Engineer: The target is a DUF3791 domain-containing protein from Clostridium: MCIEDNIIQLQVIMSSYLITRWRITPKTFIEKDEKYNILRYIRLCYEPFHLTGEEGIAEDIEEFIRERGGDI

The starting antibody Fv, numbered sequentially along each chain, is: VH: EVQLLESGGGLVQPGGSLRLSCAASGFTFSRYNMAWVRQAPGKGLEWVSRIFSVVGDTHYADSVKGRFTISRDNSKNTLYLQMNSLRAEDTAVYYCAGKKYVKEIIGGSTVWVLKDHWGQGTLVTVSS VL: DIQMTQSPSSLSASVGDRVTITCRASQSVSSALAWYQQKPGKAPKLLIYKASTLQTGVPSRFSGSGSGTEFSLTISGLQPDDFATYYCQQSQDFTHTFGQGTKVEIK

Co-folded model of the target and the binder:
Amino acid sequence: MCIEDNIIQLQVIMSSYLITRWRITPKTFIEKDEKYNILRYIRLCYEPFHLTGEEGIAEDIEEFIRERGGDI
Amino acid sequence: EVQLLESGGGLVQPGGSLRLSCAASGFTFSRYNMAWVRQAPGKGLEWVSRIFSVVGDTHYADSVKGRFTISRDNSKNTLYLQMNSLRAEDTAVYYCAGKKYVKEIIGGSTVWVLKDHWGQGTLVTVSS
Amino acid sequence: DIQMTQSPSSLSASVGDRVTITCRASQSVSSALAWYQQKPGKAPKLLIYKASTLQTGVPSRFSGSGSGTEFSLTISGLQPDDFATYYCQQSQDFTHTFGQGTKVEIK
């Protein structure tokens, strides 16, 4: 399995988790991703994120969004 | 004080089952990636399993797939390992471990720092 | 699974020596490589992560290098506290395999 497959798997895991955590639809998640580049952020942080628990990753992503003026 | 405390080890016959527990304290358990690592007597470390979340995000070494199940209960700060169809080669000390990256500011720059916690292990002996 | 092979399997050294332990991966693990120290009856202790980053509280005589498939741990000026077994661990994928270990013994 190459590193690209692992990154995509982490993006899928976190997308599913965030949709549930934020109580939103997949469509709304896509809109948030288009605005804040959430999937790109997960890719850039693959190394620390895949060694962290989902709740810890989610909290970091939420802070990332807030630092850019966003709401959850 | 950070603490990971394994329990549930003991003597079991081949083909039997055993459930290990790992009680966590002194850190925010729900934010950590948790794992089991084992060490057979006189042998090296063997990674066994890891878990990101309570559903669907588990991974196993080939030697234990289909026989072992990792799980966690974040409300009880506890990690579990259900071990079924035990074999003599599963005899080992089983360690609980947790990892989390945190952001720290060092020299004006944000740096990722790894937090790494280990328990002292619990012995599982699989013998007739 | 990604196989990790350490060499040597054991070595004898004196206090003050410079020792180098190597770890080879069966495929690239980029810089996702950690080094652990373990003493008998104790849990492993993390020394180095991300191939070359020293863990807080670990003496600067420990250093790590490498990327891709070849990595090394160097102890410059071996101390009595350093006689132990050392393991590498890769974490590039989700199956975090260890090397077989290197025992460092007093000569």

Analyst: All structures and binding outcomes here are computed, not measured.

Engineer: Say we change heavy F to M at position 52 and S to Y at 53. F52 rests against target L10, I13, H50 and E54, and S53 hydrogen-bonds to E54. Predicted gain, loss, or no real change?

Analyst: A large loss, with no reliable docking. Losing the ring or crowding position 53 could be responsible. The starting design remains the parent, our running best.

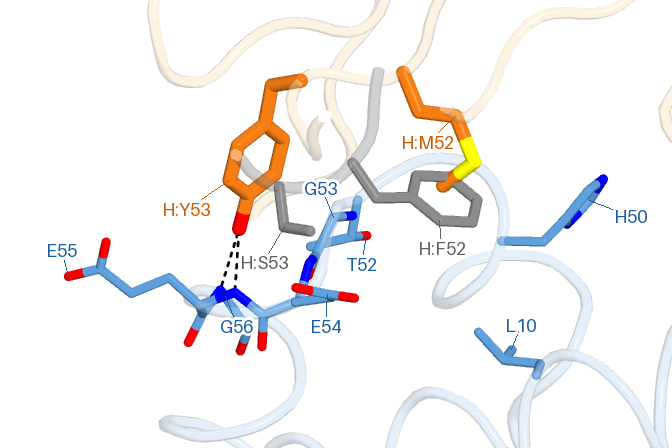
Heavy F to M at 52 and S to Y at 53 near target L10, H50 and E54, with old side chains gray, new ones orange and target residues blue. Dashes in these pictures mark polar contacts in a single prediction; the text follows the consensus of the predictions, so the two can differ.

Engineer: Heavy R31 forms a salt bridge with target E59, while heavy K103 pairs with target D60 and hydrogen-bonds to Y41. R to H at position 31 plus K to I at 103 would impair predicted recognition. True?

Analyst: True, so the parent stays. Histidine hydrogen-bonds to E59, but isoleucine only grazes D60. Removing both positive charges probably suits this acidic surface poorly.

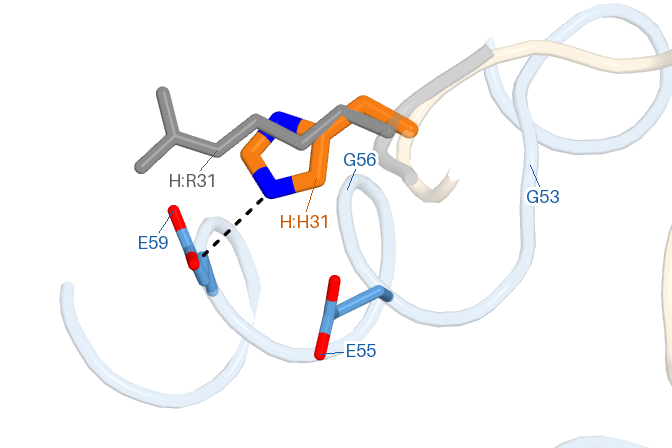
Heavy R to H at 31, beside target E55, G56 and E59.

Engineer: Heavy W112 lies against target P48 and F49. Light Q92 touches target I3, and its backbone bonds to Y46. Does W to Y at position 112 with Q to F at 92 raise predicted binding?

Analyst: It lowers it sharply, leaving the binder's placement uncertain. I can't tell which change is responsible.

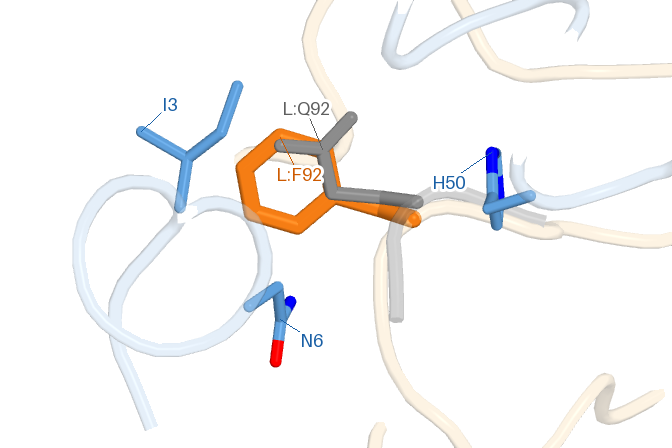
Light Q to F at 92, overlaid on the parent's pose near target I3, N6 and H50.

Engineer: Take heavy R to N at position 31 and N to D at 33. R31 pairs with target E59, while N33 bonds to the target H50 backbone and touches L51 and T52. Gain, loss, or neither?

Analyst: No real change is predicted, so neither is kept. N31 hydrogen-bonds to target G56 and E59, D33 retains only T52, and heavy F52 picks up target G53. The new contacts may offset those lost.

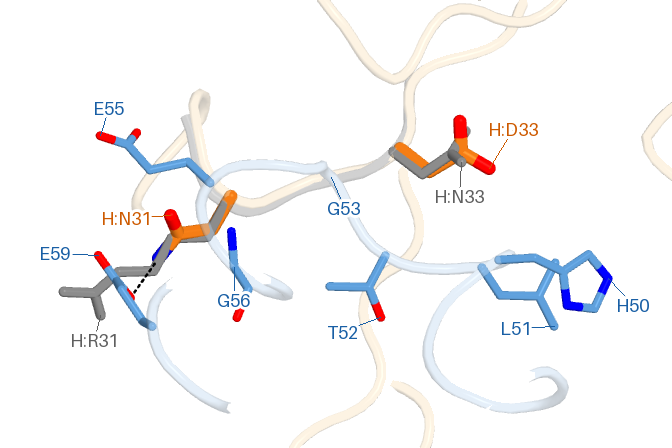
Heavy R to N at 31 and N to D at 33, near target H50, T52 and E59.

Engineer: Heavy D57 touches target I13 and sits near the like charge of E54. D to K at position 57 would impair recognition. True?

Analyst: True, and severely: no dependable complex is predicted, although the charge reversal looks attractive. The contacts don't explain why.

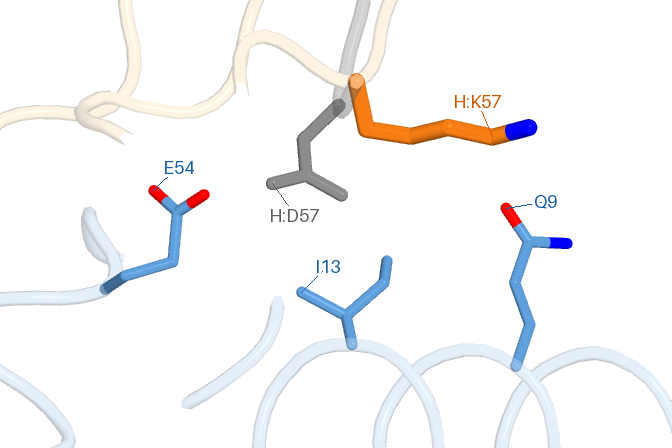
Heavy D to K at 57, beside target Q9, I13 and E54.

Engineer: Besides pairing with target E59, heavy R31 bonds backbone to backbone with target G53. Say whether R to L at position 31 raises binding.

Analyst: Predicted binding is flat, and the parent stays. Leucine keeps the backbone bond and lies against target E55 and G56, while heavy S53 loses its bond to target E54. The salt bridge appears dispensable.

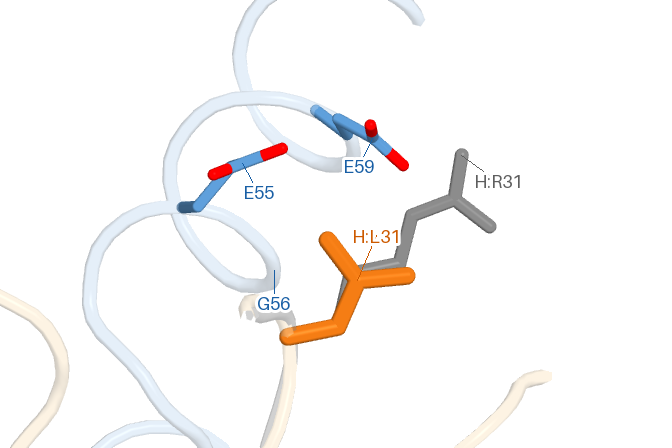
Heavy R to L at 31, near target E55, G56 and E59.

Engineer: Light S91 touches target L51, and its backbone bonds to H50. With S to F at position 91, do we gain, lose, or stay level?

Analyst: We stay level in the prediction, so serine remains. Both contacts persist, and heavy F52 adds target T52. The ring seems tolerated but offers little.

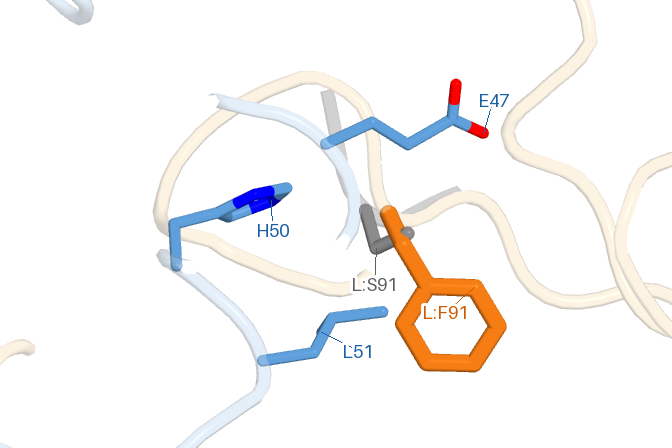
Light S to F at 91, beside target E47, H50 and L51.

Engineer: Light A32 just brushes target E47. A to K at position 32 would impair recognition. True?

Analyst: True, the predicted loss is large, with no settled binding position. Lysine may be too long here, despite the nearby acid.

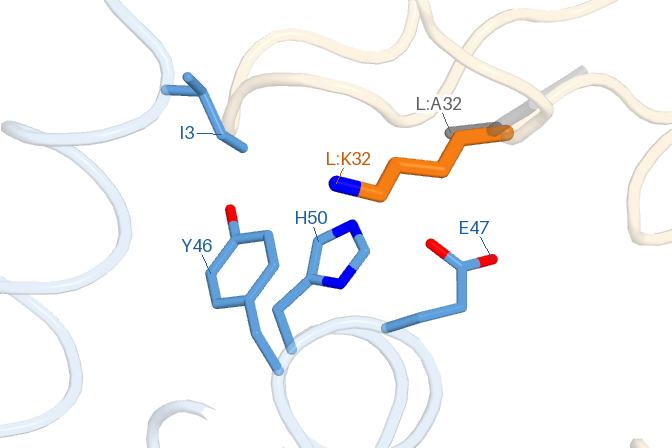
Light A to K at 32, near target Y46, E47 and H50.

Engineer: Heavy R50 bonds to the target H50 backbone, and light D93 grazes target N6, Y46 and H50. Does R to E at position 50 with D to S at 93 raise binding?

Analyst: No, predicted binding falls steeply and the docking becomes unreliable. Glutamate cannot donate arginine's hydrogen bond, a plausible cause, but neither change is isolated.

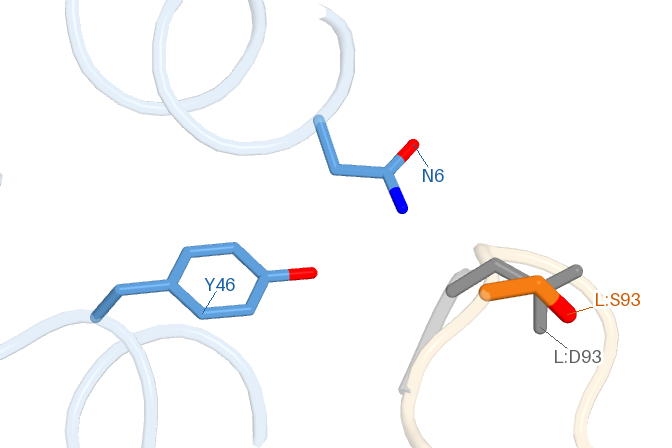
Light D to S at 93, overlaid on the parent's pose near target N6 and Y46.

Engineer: Suppose we change heavy N to S at position 33 and Y to F at 101. N33 bonds to target H50. Y101 touches target P48 and L51, and its backbone bonds to T52. Gain, loss, or neither?

Analyst: Neither is predicted, so the parent stands. S33 drops the H50 bond, F101 keeps tyrosine's contacts, and heavy D57 gains a bond to target Q9 while escaping the charge of E54. The tyrosine hydroxyl looks unnecessary.

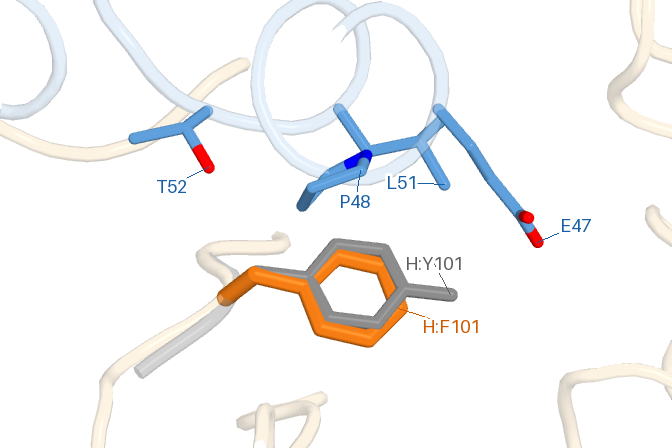
Heavy Y to F at 101, beside target P48, L51 and T52.

Engineer: Heavy K103 engages target Y41 and D60, while light D93 hardly reaches the target. K to R at position 103 with D to N at 93 would impair recognition. True?

Analyst: Not true; predicted recognition improves, and this variant becomes the parent. R103 forms salt bridges with target D60 and E67, and the N93 backbone bonds to target H50. Heavy F52 adds target T52, and heavy D57 no longer sits close to target E54. Longer reach and one less negative charge may both help.

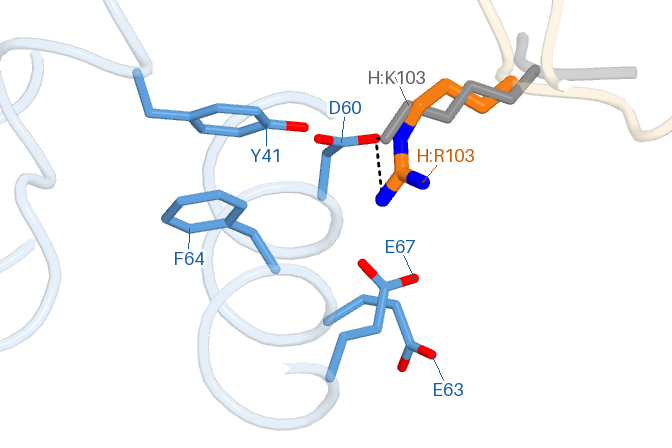
Heavy K to R at 103, near target Y41, D60 and E67.

Engineer: Heavy S109 has no lasting target contact, and light Q92 meets target I3 and Y46. Say whether S to E at position 109 with Q to L at 92 raises predicted binding.

Analyst: It does, and both carry forward. L92 keeps the same contacts, E109 makes no steady ones, and heavy W112 adds target D60. Leucine may suit the hydrophobic I3 better, though I can't divide the credit.

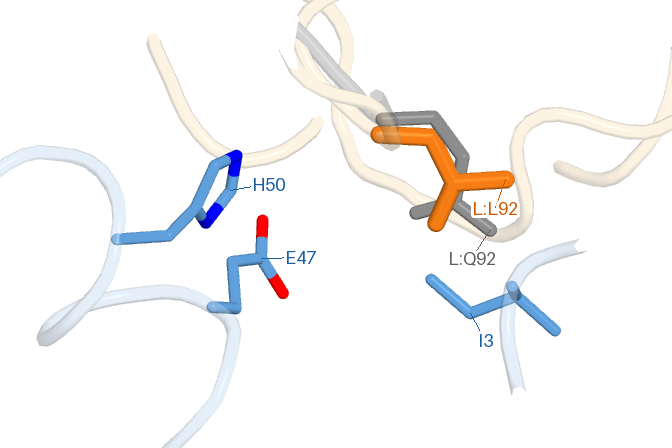
Light Q to L at 92, beside target I3, E47 and H50.

Engineer: Heavy N33 still bonds to target H50 and touches L51 and T52. Say we engineer N to H at position 33. Gain, loss, or no real change?

Analyst: A predicted gain, giving a new parent. Histidine loses the hydrogen bond but stays against L51 and T52. Its ring may fit there better, though the contacts alone don't explain the gain.

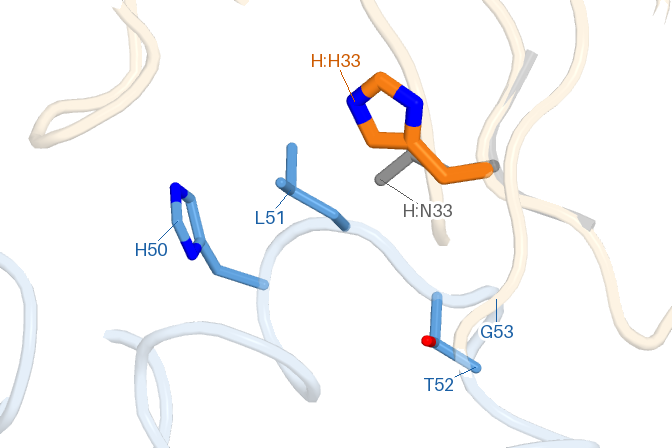
Heavy N to H at 33, near target H50, L51 and T52.

Engineer: Heavy S53 hydrogen-bonds to target E54. S to P at position 53 would impair predicted recognition. True?

Analyst: True, so serine stays. Proline touches target G53 and E54 but cannot donate a hydrogen bond. Heavy S30 loses its bond to target E55, and heavy R31 trades target G53 and G56 for a salt bridge with E55. Heavy H33 gains bonds to the target backbone, apparently too little compensation.

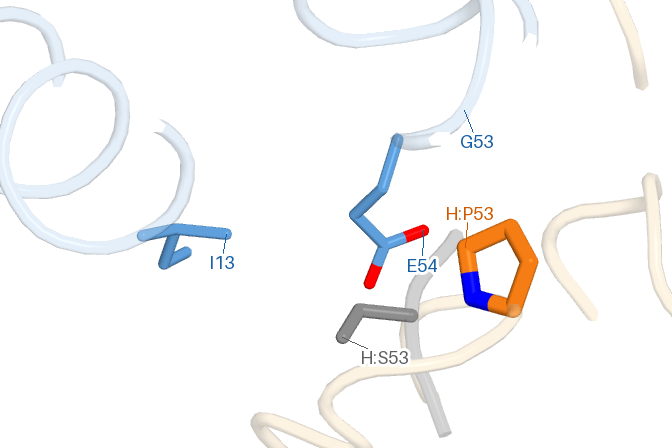
Heavy S to P at 53, beside target I13, G53 and E54.

Engineer: In this parent, heavy S53 bonds to target E54, and light A32 has no stable contact. Does S to R at position 53 with A to F at 32 raise binding?

Analyst: No, predicted binding drops heavily, and no convincing complex forms. Either bulky side chain could crowd the interface.

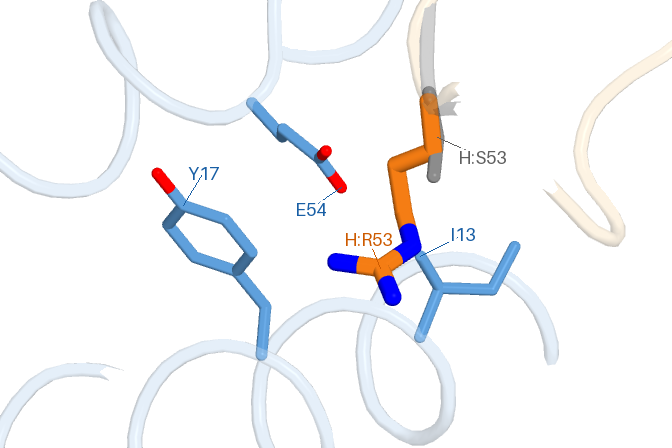
Heavy S to R at 53, overlaid on the parent's pose near target I13, Y17 and E54.

Engineer: Which design comes out best overall?

Analyst: The one carrying heavy H33, R103 and E109 with light L92 and N93, predicted to bind far better than the start: VH: EVQLLESGGGLVQPGGSLRLSCAASGFTFSRYHMAWVRQAPGKGLEWVSRIFSVVGDTHYADSVKGRFTISRDNSKNTLYLQMNSLRAEDTAVYYCAGKKYVREIIGGETVWVLKDHWGQGTLVTVSS VL: DIQMTQSPSSLSASVGDRVTITCRASQSVSSALAWYQQKPGKAPKLLIYKASTLQTGVPSRFSGSGSGTEFSLTISGLQPDDFATYYCQQSLNFTHTFGQGTKVEIK

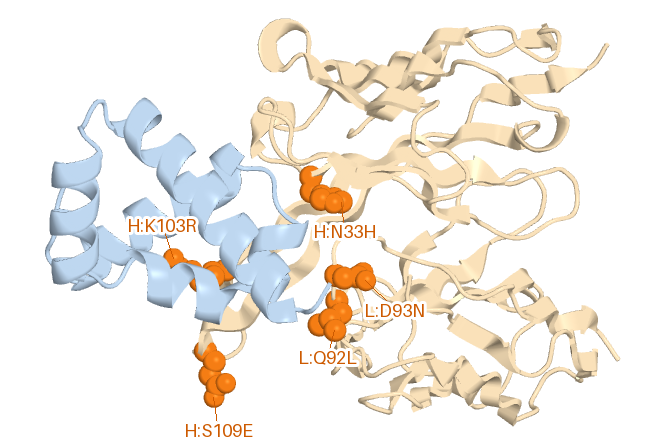
The final complex, with the target pale blue, the binder pale orange and changed side chains as orange spheres.

Engineer: What does this target want from a binder?

Analyst: The predictions favor rings across the target's P48 to T52 stretch, supplied by heavy H33, Y101 and W112, with phenylalanine apparently tolerated at 101. Heavy F52 covers target L10 and I13, and light F94 meets target Q9 and Y46. Target H50 takes hydrogen bonds from heavy R50 and the backbones of light 91 and 93.

They also favor a small hydrogen-bond donor at heavy 53, facing target E54. Arginine at heavy 103, reaching target D60 and E67, is favored together with neutral asparagine at light 93. So is leucine at light 92, against target I3, together with heavy E109. Heavy 31 and light 91 are more permissive.

The predictions argue against proline at heavy 53 and lysine at heavy 57 or light 32, so a nearby target acid does not by itself justify a positive charge. Less certainly, since these came in pairs, they disfavor bulk at heavy 53, an acid at heavy 50, and losing the ring at heavy 52 or the charge at heavy 103.